The target is a methylated-DNA-[protein]-cysteine S-methyltransferase DNA binding domain-containing protein from Planctomycetota.

Target sequence: MASTRAAEVAEVLWELKRAGKVATYTAIARRAGFSAGANGRAMKACLKTIRRDWPHLQWWRAISDDKTVKAGGEQEGHLKEIGIEPSGDPQDGRASLIVEDEAVMNWEAAEETEAAELG

Starting antibody Fv, numbered sequentially along each chain: VH: QVQLQQPGAELVQPGTSVRLSCKASGYTFTNAIMHWVKQRPGQGLEWIGEIDPADGDTNYNEKFKTKATLTVDKSSSTAYMQLSSLTSEDSAVYYCTRALSPLGAFDYWGQGTLVTVSA VL: DIQMTQSPASLSASVGETVTITCRASGNVRNRLAWYQQKQGKSPQLLVYNANKLQDGVPSRFSGSESGTQYSLKINSLQPEDFGSYYCQHTGSYPFTFGSGTKLELK

Here is the predicted structure of the unmutated complex.
């Protein structure tokens, strides 16, 4: 049977585009129904497929769980365009990102509110 | 009631251009992707390209990249396709159709515009 | 580009029969495969999406299935309104492509 993980991730990236948000590998994989794997390995495989097969989709809205990017890379450039800036000097070729809470997708806010009301 | 309204026919001369319209109603125009599809008599269906009405982002089948130009007018919920340098090969029915996501199937179709290119 | 090889090109059948139409993708389309019905003089209508999901309002006699890169549309107990043309389409990579179609005719 053909794997559908990359296509499910592509659909989650669409949700992020509509909302104007970013999300971590772990959050995206959970939304898509799977685990991102050790160091985000499964999610990285999906993003490689997306960049090859659906290159116009905004793969760069998926950020690593440690909120770092390759310094000077394509993803950093895209994130800067939507106001997500690196902080400080790169370490080992990676730049840390300043990610405000408002920039991060939150699928769970309504569920937490309802659970608190019931609790 | 999702509806995509297209004019029924356009009679045009070779070497000219035509702009086909597709007026959307019954849903939020910017929440779905608009696609265009060509069907020549006795032939199958060909995907021309897509446009995201929210930001005007387009993606074309390479075969049509110099033939078709997709635009939208958000204020009137109308998508447009301009066909340039018309020849007899462009005589066909042209459909607009929508998808709710970037890899989604086409769930609603216009009734099609028959373009006839004749001297 | 992924090509969709659709078969048969035409099919004659009687009301009450069960028929199957197939499409083979030349590459992995990740189950992003749709089936459309087009009646003479009308626009296409979505029957099945994501290989095996039935669109709302489509009768349950239609079903889709997948095995590897081969996709099938099955129509159980044909009704008079089922005659027309059928197309598969993938959205698993660009460009999106359709099968060449199957004309289902009353025997």

None of these antibodies has been made or assayed, so every structure and binding effect is a prediction.

Round 1 combines VH D52N and VH D55G, and the calculation strongly disfavors the pair. In the starting design, both aspartates form salt bridges from CDR-H2 to target K17, and VH D52 also pairs with target R18 and rests against W14. The variant cannot be placed reliably, plausibly because it offers less negative charge to this basic patch.

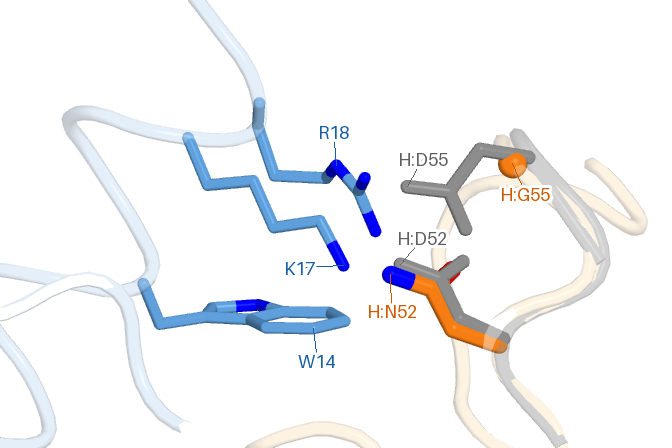
VH D52N and D55G overlaid on the starting pose near target W14, K17 and R18, with old side chains gray, new ones orange and target residues blue. Only one of the repeated predictions is pictured each time, with dashes for its possible hydrogen bonds; the description keeps to bonds found in a majority of the models.

In round 2, VL A51T and VL S93P are together predicted to stabilize the complex. The CDR-L3 serine only grazes target D53 and W54, whereas proline packs against D53 and may stiffen the loop. VL position 51 makes no lasting contact in either form, though an indirect contribution is possible. This variant becomes the parent sequence.

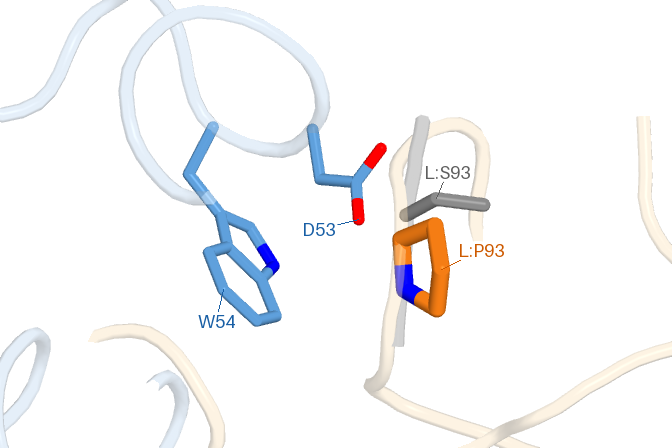
VL S93P beside target D53 and W54.

Round 3 tries VH N31D with VL Y94N, and the predicted effect is negative. The CDR-H1 aspartate keeps a backbone hydrogen bond to target R18 and adds packing and a salt bridge there. In CDR-L3, however, asparagine gives up the tyrosine's packing on target W54 and its main-chain hydrogen bond with D53. Those losses may outweigh the new ion pair.

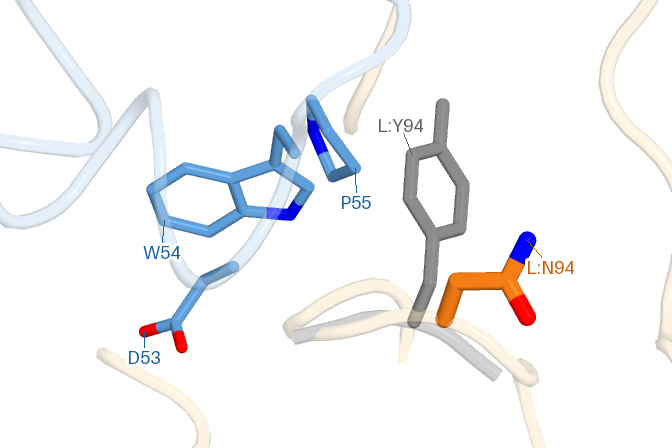
VL Y94N with target D53, W54 and P55.

With VH L103F and VL Y94Q in round 4, the antibody is much less likely to bind, by the model. The parent's CDR-H3 leucine nestles against target A7, E11 and W54, while its backbone hydrogen-bonds to E11. A phenyl ring may crowd that space, but no dependable pose emerges to separate this from the loss of the VL tyrosine.

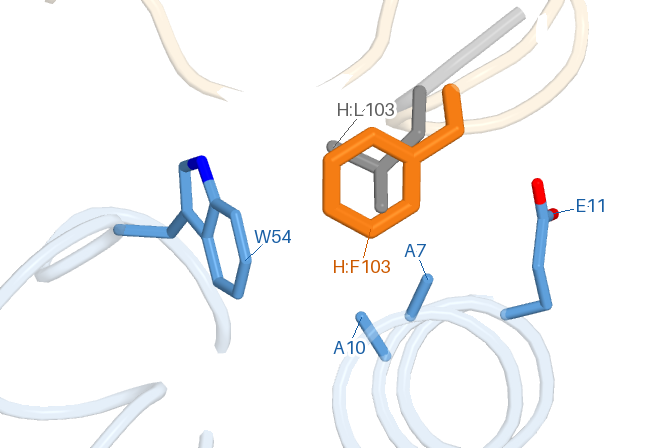
VH L103F among target A7, A10, E11 and W54.

The pairing of VH D52E and VL V29I in round 5 is computed to be favorable. Glutamate preserves the salt bridge to target K17 and the packing on W14, and adds a hydrogen bond to W14, probably through its longer reach. VL position 29, in CDR-L1, has no persistent target contact before or after. Both substitutions join the parent sequence.

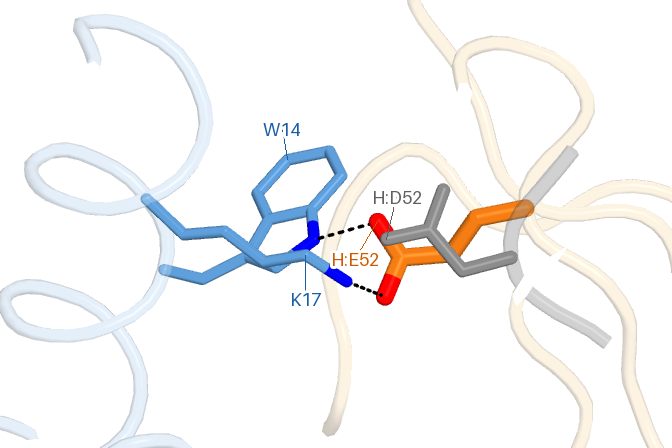
VH D52E next to target W14 and K17.

Round 6 introduces VH S101D and VL R30M, which are predicted to destabilize the complex greatly. In CDR-H3, the serine hydrogen-bonds to target E11 and packs on W14; aspartate hardly reaches either, and would be expected to repel E11. The backbone bond from VH L103 to E11 also disappears. In CDR-L1, methionine removes a positive charge near target R52 and extends packing from A7 to A6 and W54, without rescuing the pair.

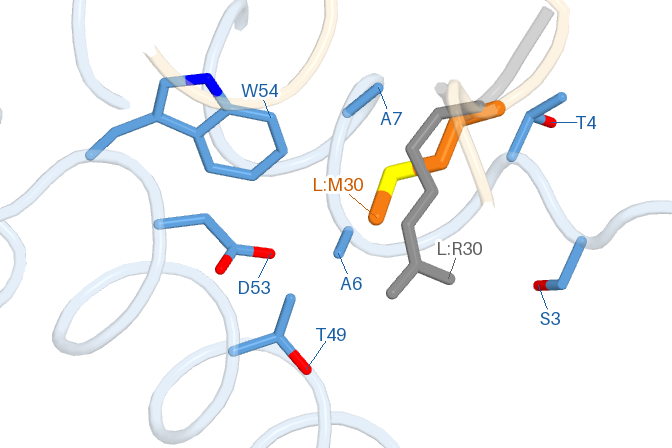
VL R30M near target S3, T4, A6, A7, T49, D53 and W54.

VH L100D and VL Y94F, in round 7, are disfavored by the calculation. Leucine and aspartate alike only brush target W14, so contacts say little about the VH substitution. Phenylalanine still lies against target H56, but lacks the tyrosine's W54 packing and backbone bond with D53. An aromatic ring does not by itself preserve this arrangement.

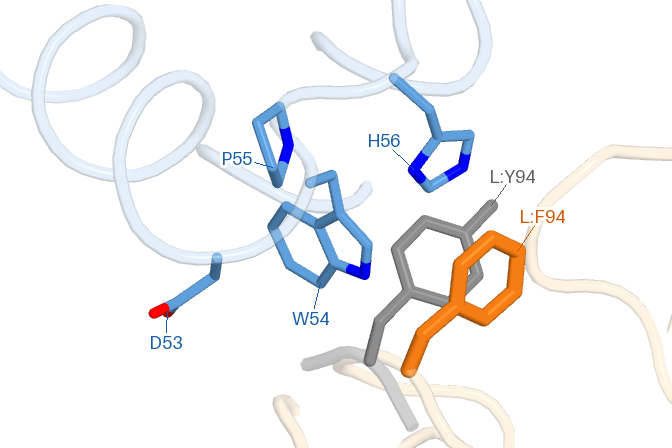
VL Y94F with target D53, W54, P55 and H56.

For VH E52T with VL Y94R in round 8, the predicted effect is negative. Threonine still packs on target W14 but loses the hydrogen bond to it and the salt bridge to K17, which again suggests that an acid suits this position. Arginine retains the backbone bond with target D53 and the H56 contact, but not the packing on W54.

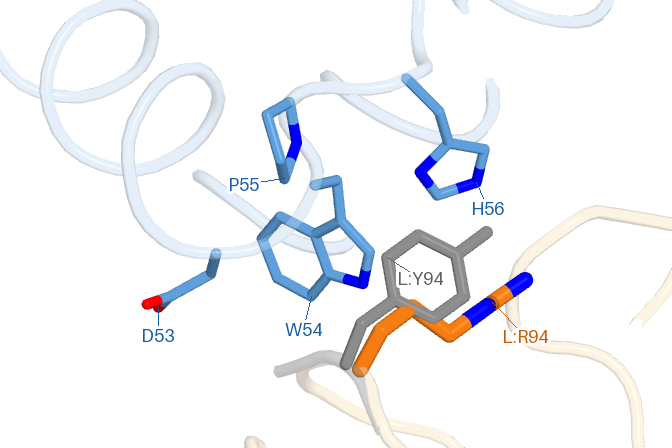
VL Y94R alongside target D53, W54, P55 and H56.

Round 9 makes VH G104P and VL Y94A, a combination computed to be highly unfavorable. The glycine's faint contact with target E11 vanishes, and its neighbors suffer too: VH P102 leaves target L57, and VH L103 loses its backbone bond to E11. Proline may be distorting CDR-H3. Meanwhile, alanine keeps only a glancing contact with target D53 in place of the tyrosine's interactions.

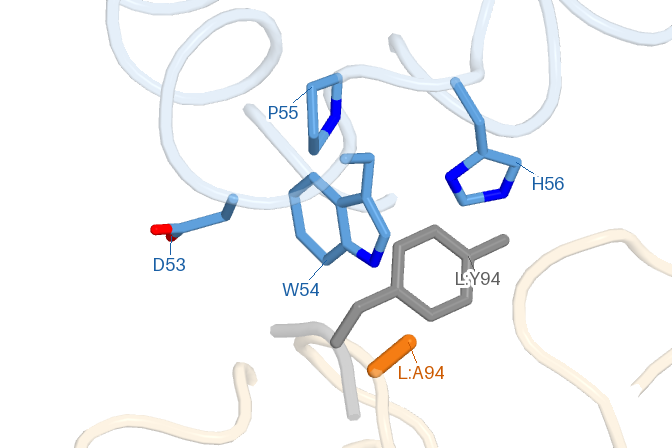
VL Y94A facing target D53, W54, P55 and H56.

In round 10, VH S101N and VL Y94Q make the antibody less likely to bind, by the model. Asparagine packs on target E11 and W14, yet the hydrogen bonds to E11 from this position and from VH L103 are gone. Glutamine merely skims target D53 and H56. Since VL Y94Q also appears in round 4, the steeper predicted fall there points toward VH L103F, though the parent sequences differ.

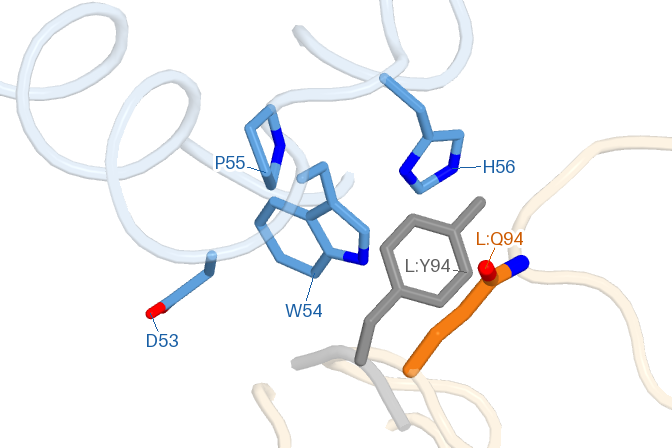
VL Y94Q near target D53, W54, P55 and H56.

Round 11 brings VH I33F and VH P102L, with a large negative predicted effect. Both new side chains keep their predecessors' packing on target W14, and leucine retains L57 while reaching A10. However, VH E52 no longer packs on W14, and VH S101 and L103 lose their hydrogen bonds to target E11. Extra bulk, or the loss of proline's rigidity, may displace these neighbors.

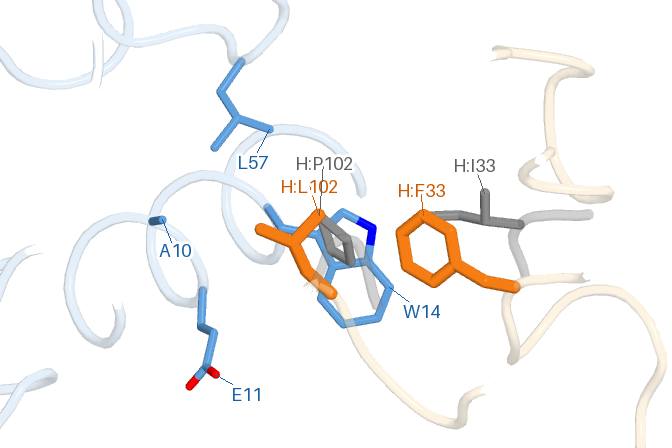
VH I33F and P102L around target A10, E11, W14 and L57.

The calculation heavily disfavors VL T91F with VL P93V in round 12. Valine packs on target D53 as proline does, and VL position 91 makes no sustained contact either way, so direct contacts do not explain the result. Elsewhere some polar interactions appear, but VH P102 loses target L57, VH L103 its backbone bond to E11, and VL R30 its A7 packing, suggesting a shifted fit.

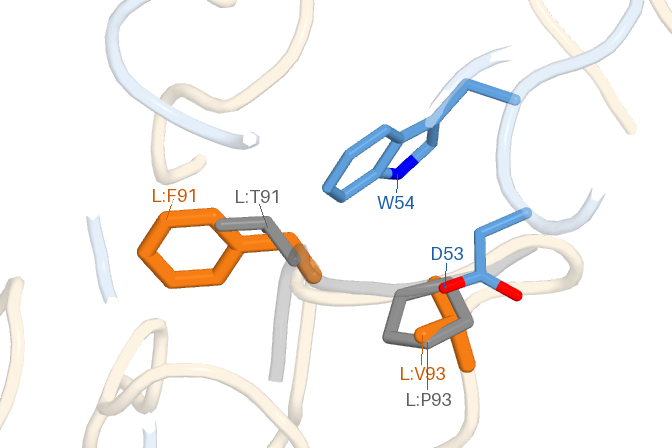
VL T91F and P93V with target D53 and W54.

In round 13, VH S101L and VL G92R are predicted to destabilize the complex severely. Leucine has no hydroxyl to replace the serine's bond to target E11. Arginine adds a long side chain where the CDR-L3 glycine's backbone hydrogen-bonds to target W54. Either could obstruct a close approach, but the variant's pose is too uncertain to tell.

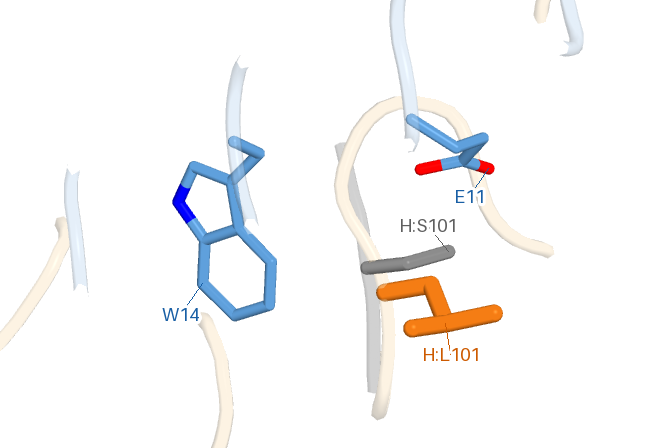
VH S101L overlaid on the parent's pose beside target E11 and W14.

Round 14 combines VL R30Y and VL Y94D, and the predicted effect is positive. Arginine packs on target A7 but sits near the like-charged R52. Tyrosine removes that charge, spreads across target T4, A7, T49, D53 and W54, and hydrogen-bonds to R52 and D53. Aspartate gives up W54 packing while retaining the D53 backbone bond and H56 contact. Arginine at VL 94 keeps those same contacts in a disfavored pair, so the new tyrosine is the likelier contributor, though it is never tried alone. Both substitutions enter the parent sequence.

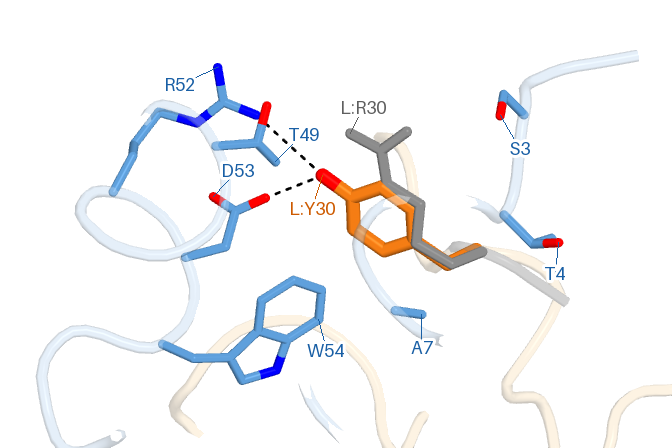
VL R30Y amid target S3, T4, A7, T49, R52, D53 and W54.

VH S101G and VL G92F, in round 15, are computed to be very unfavorable. Glycine forfeits the hydrogen bond to target E11. Phenylalanine packs on target A7, D53 and W54, but the backbone bond to W54 is lost. CDR-H2 gains contacts with target H56 while CDR-H3 loses its L57 packing and backbone bond to E11, as though the antibody has tilted.

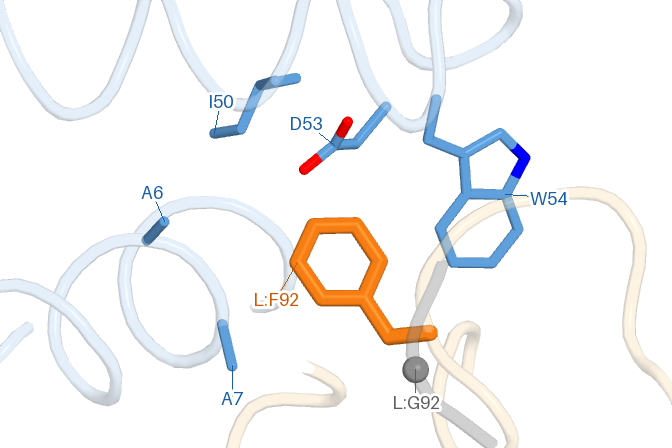
VL G92F near target A6, A7, I50, D53 and W54.

The best design overall is that of round 14, carrying VH D52E and VL V29I, R30Y, A51T, S93P and Y94D. Its interface is modelled with confidence, and it is predicted to be far more likely to bind than the starting antibody.

Final sequences: VH: QVQLQQPGAELVQPGTSVRLSCKASGYTFTNAIMHWVKQRPGQGLEWIGEIEPADGDTNYNEKFKTKATLTVDKSSSTAYMQLSSLTSEDSAVYYCTRALSPLGAFDYWGQGTLVTVSA VL: DIQMTQSPASLSASVGETVTITCRASGNIYNRLAWYQQKQGKSPQLLVYNTNKLQDGVPSRFSGSESGTQYSLKINSLQPEDFGSYYCQHTGPDPFTFGSGTKLELK

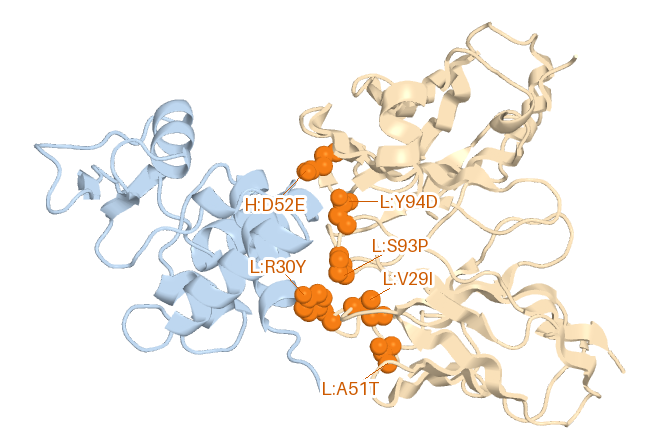
The final complex, with the target pale blue, the antibody pale orange and side chains that differ from the start as orange spheres.

Because the substitutions come in pairs, preferences at single positions remain inferences. The predictions favor acidic side chains at VH 52, 55 and 57 facing target K17, with glutamate at VH 52 also hydrogen-bonding to W14. They favor compact hydrophobic packing, with VH I33 and P102 on target W14 and VH L103 against A7, E11 and W54. Target E11 is best met by the small hydroxyl side chain of VH S101, the backbone of VH L103 and the positive charge of VL R32, which also pairs with E8.

Around target R52 to H56, the predictions favor a polar aromatic at VL 30, glycine at VL 92, proline at VL 93, and a residue at VL 94 that preserves the backbone bond with D53 and the contact with H56. They argue against stripping negative charge from CDR-H2, replacing VH S101, putting proline at VH 104, or adding bulk around target W14 or at VH 103 and VL 91 and 92. In these models, added packing does not compensate for losing the hydrogen bonds between CDR-H3 and target E11.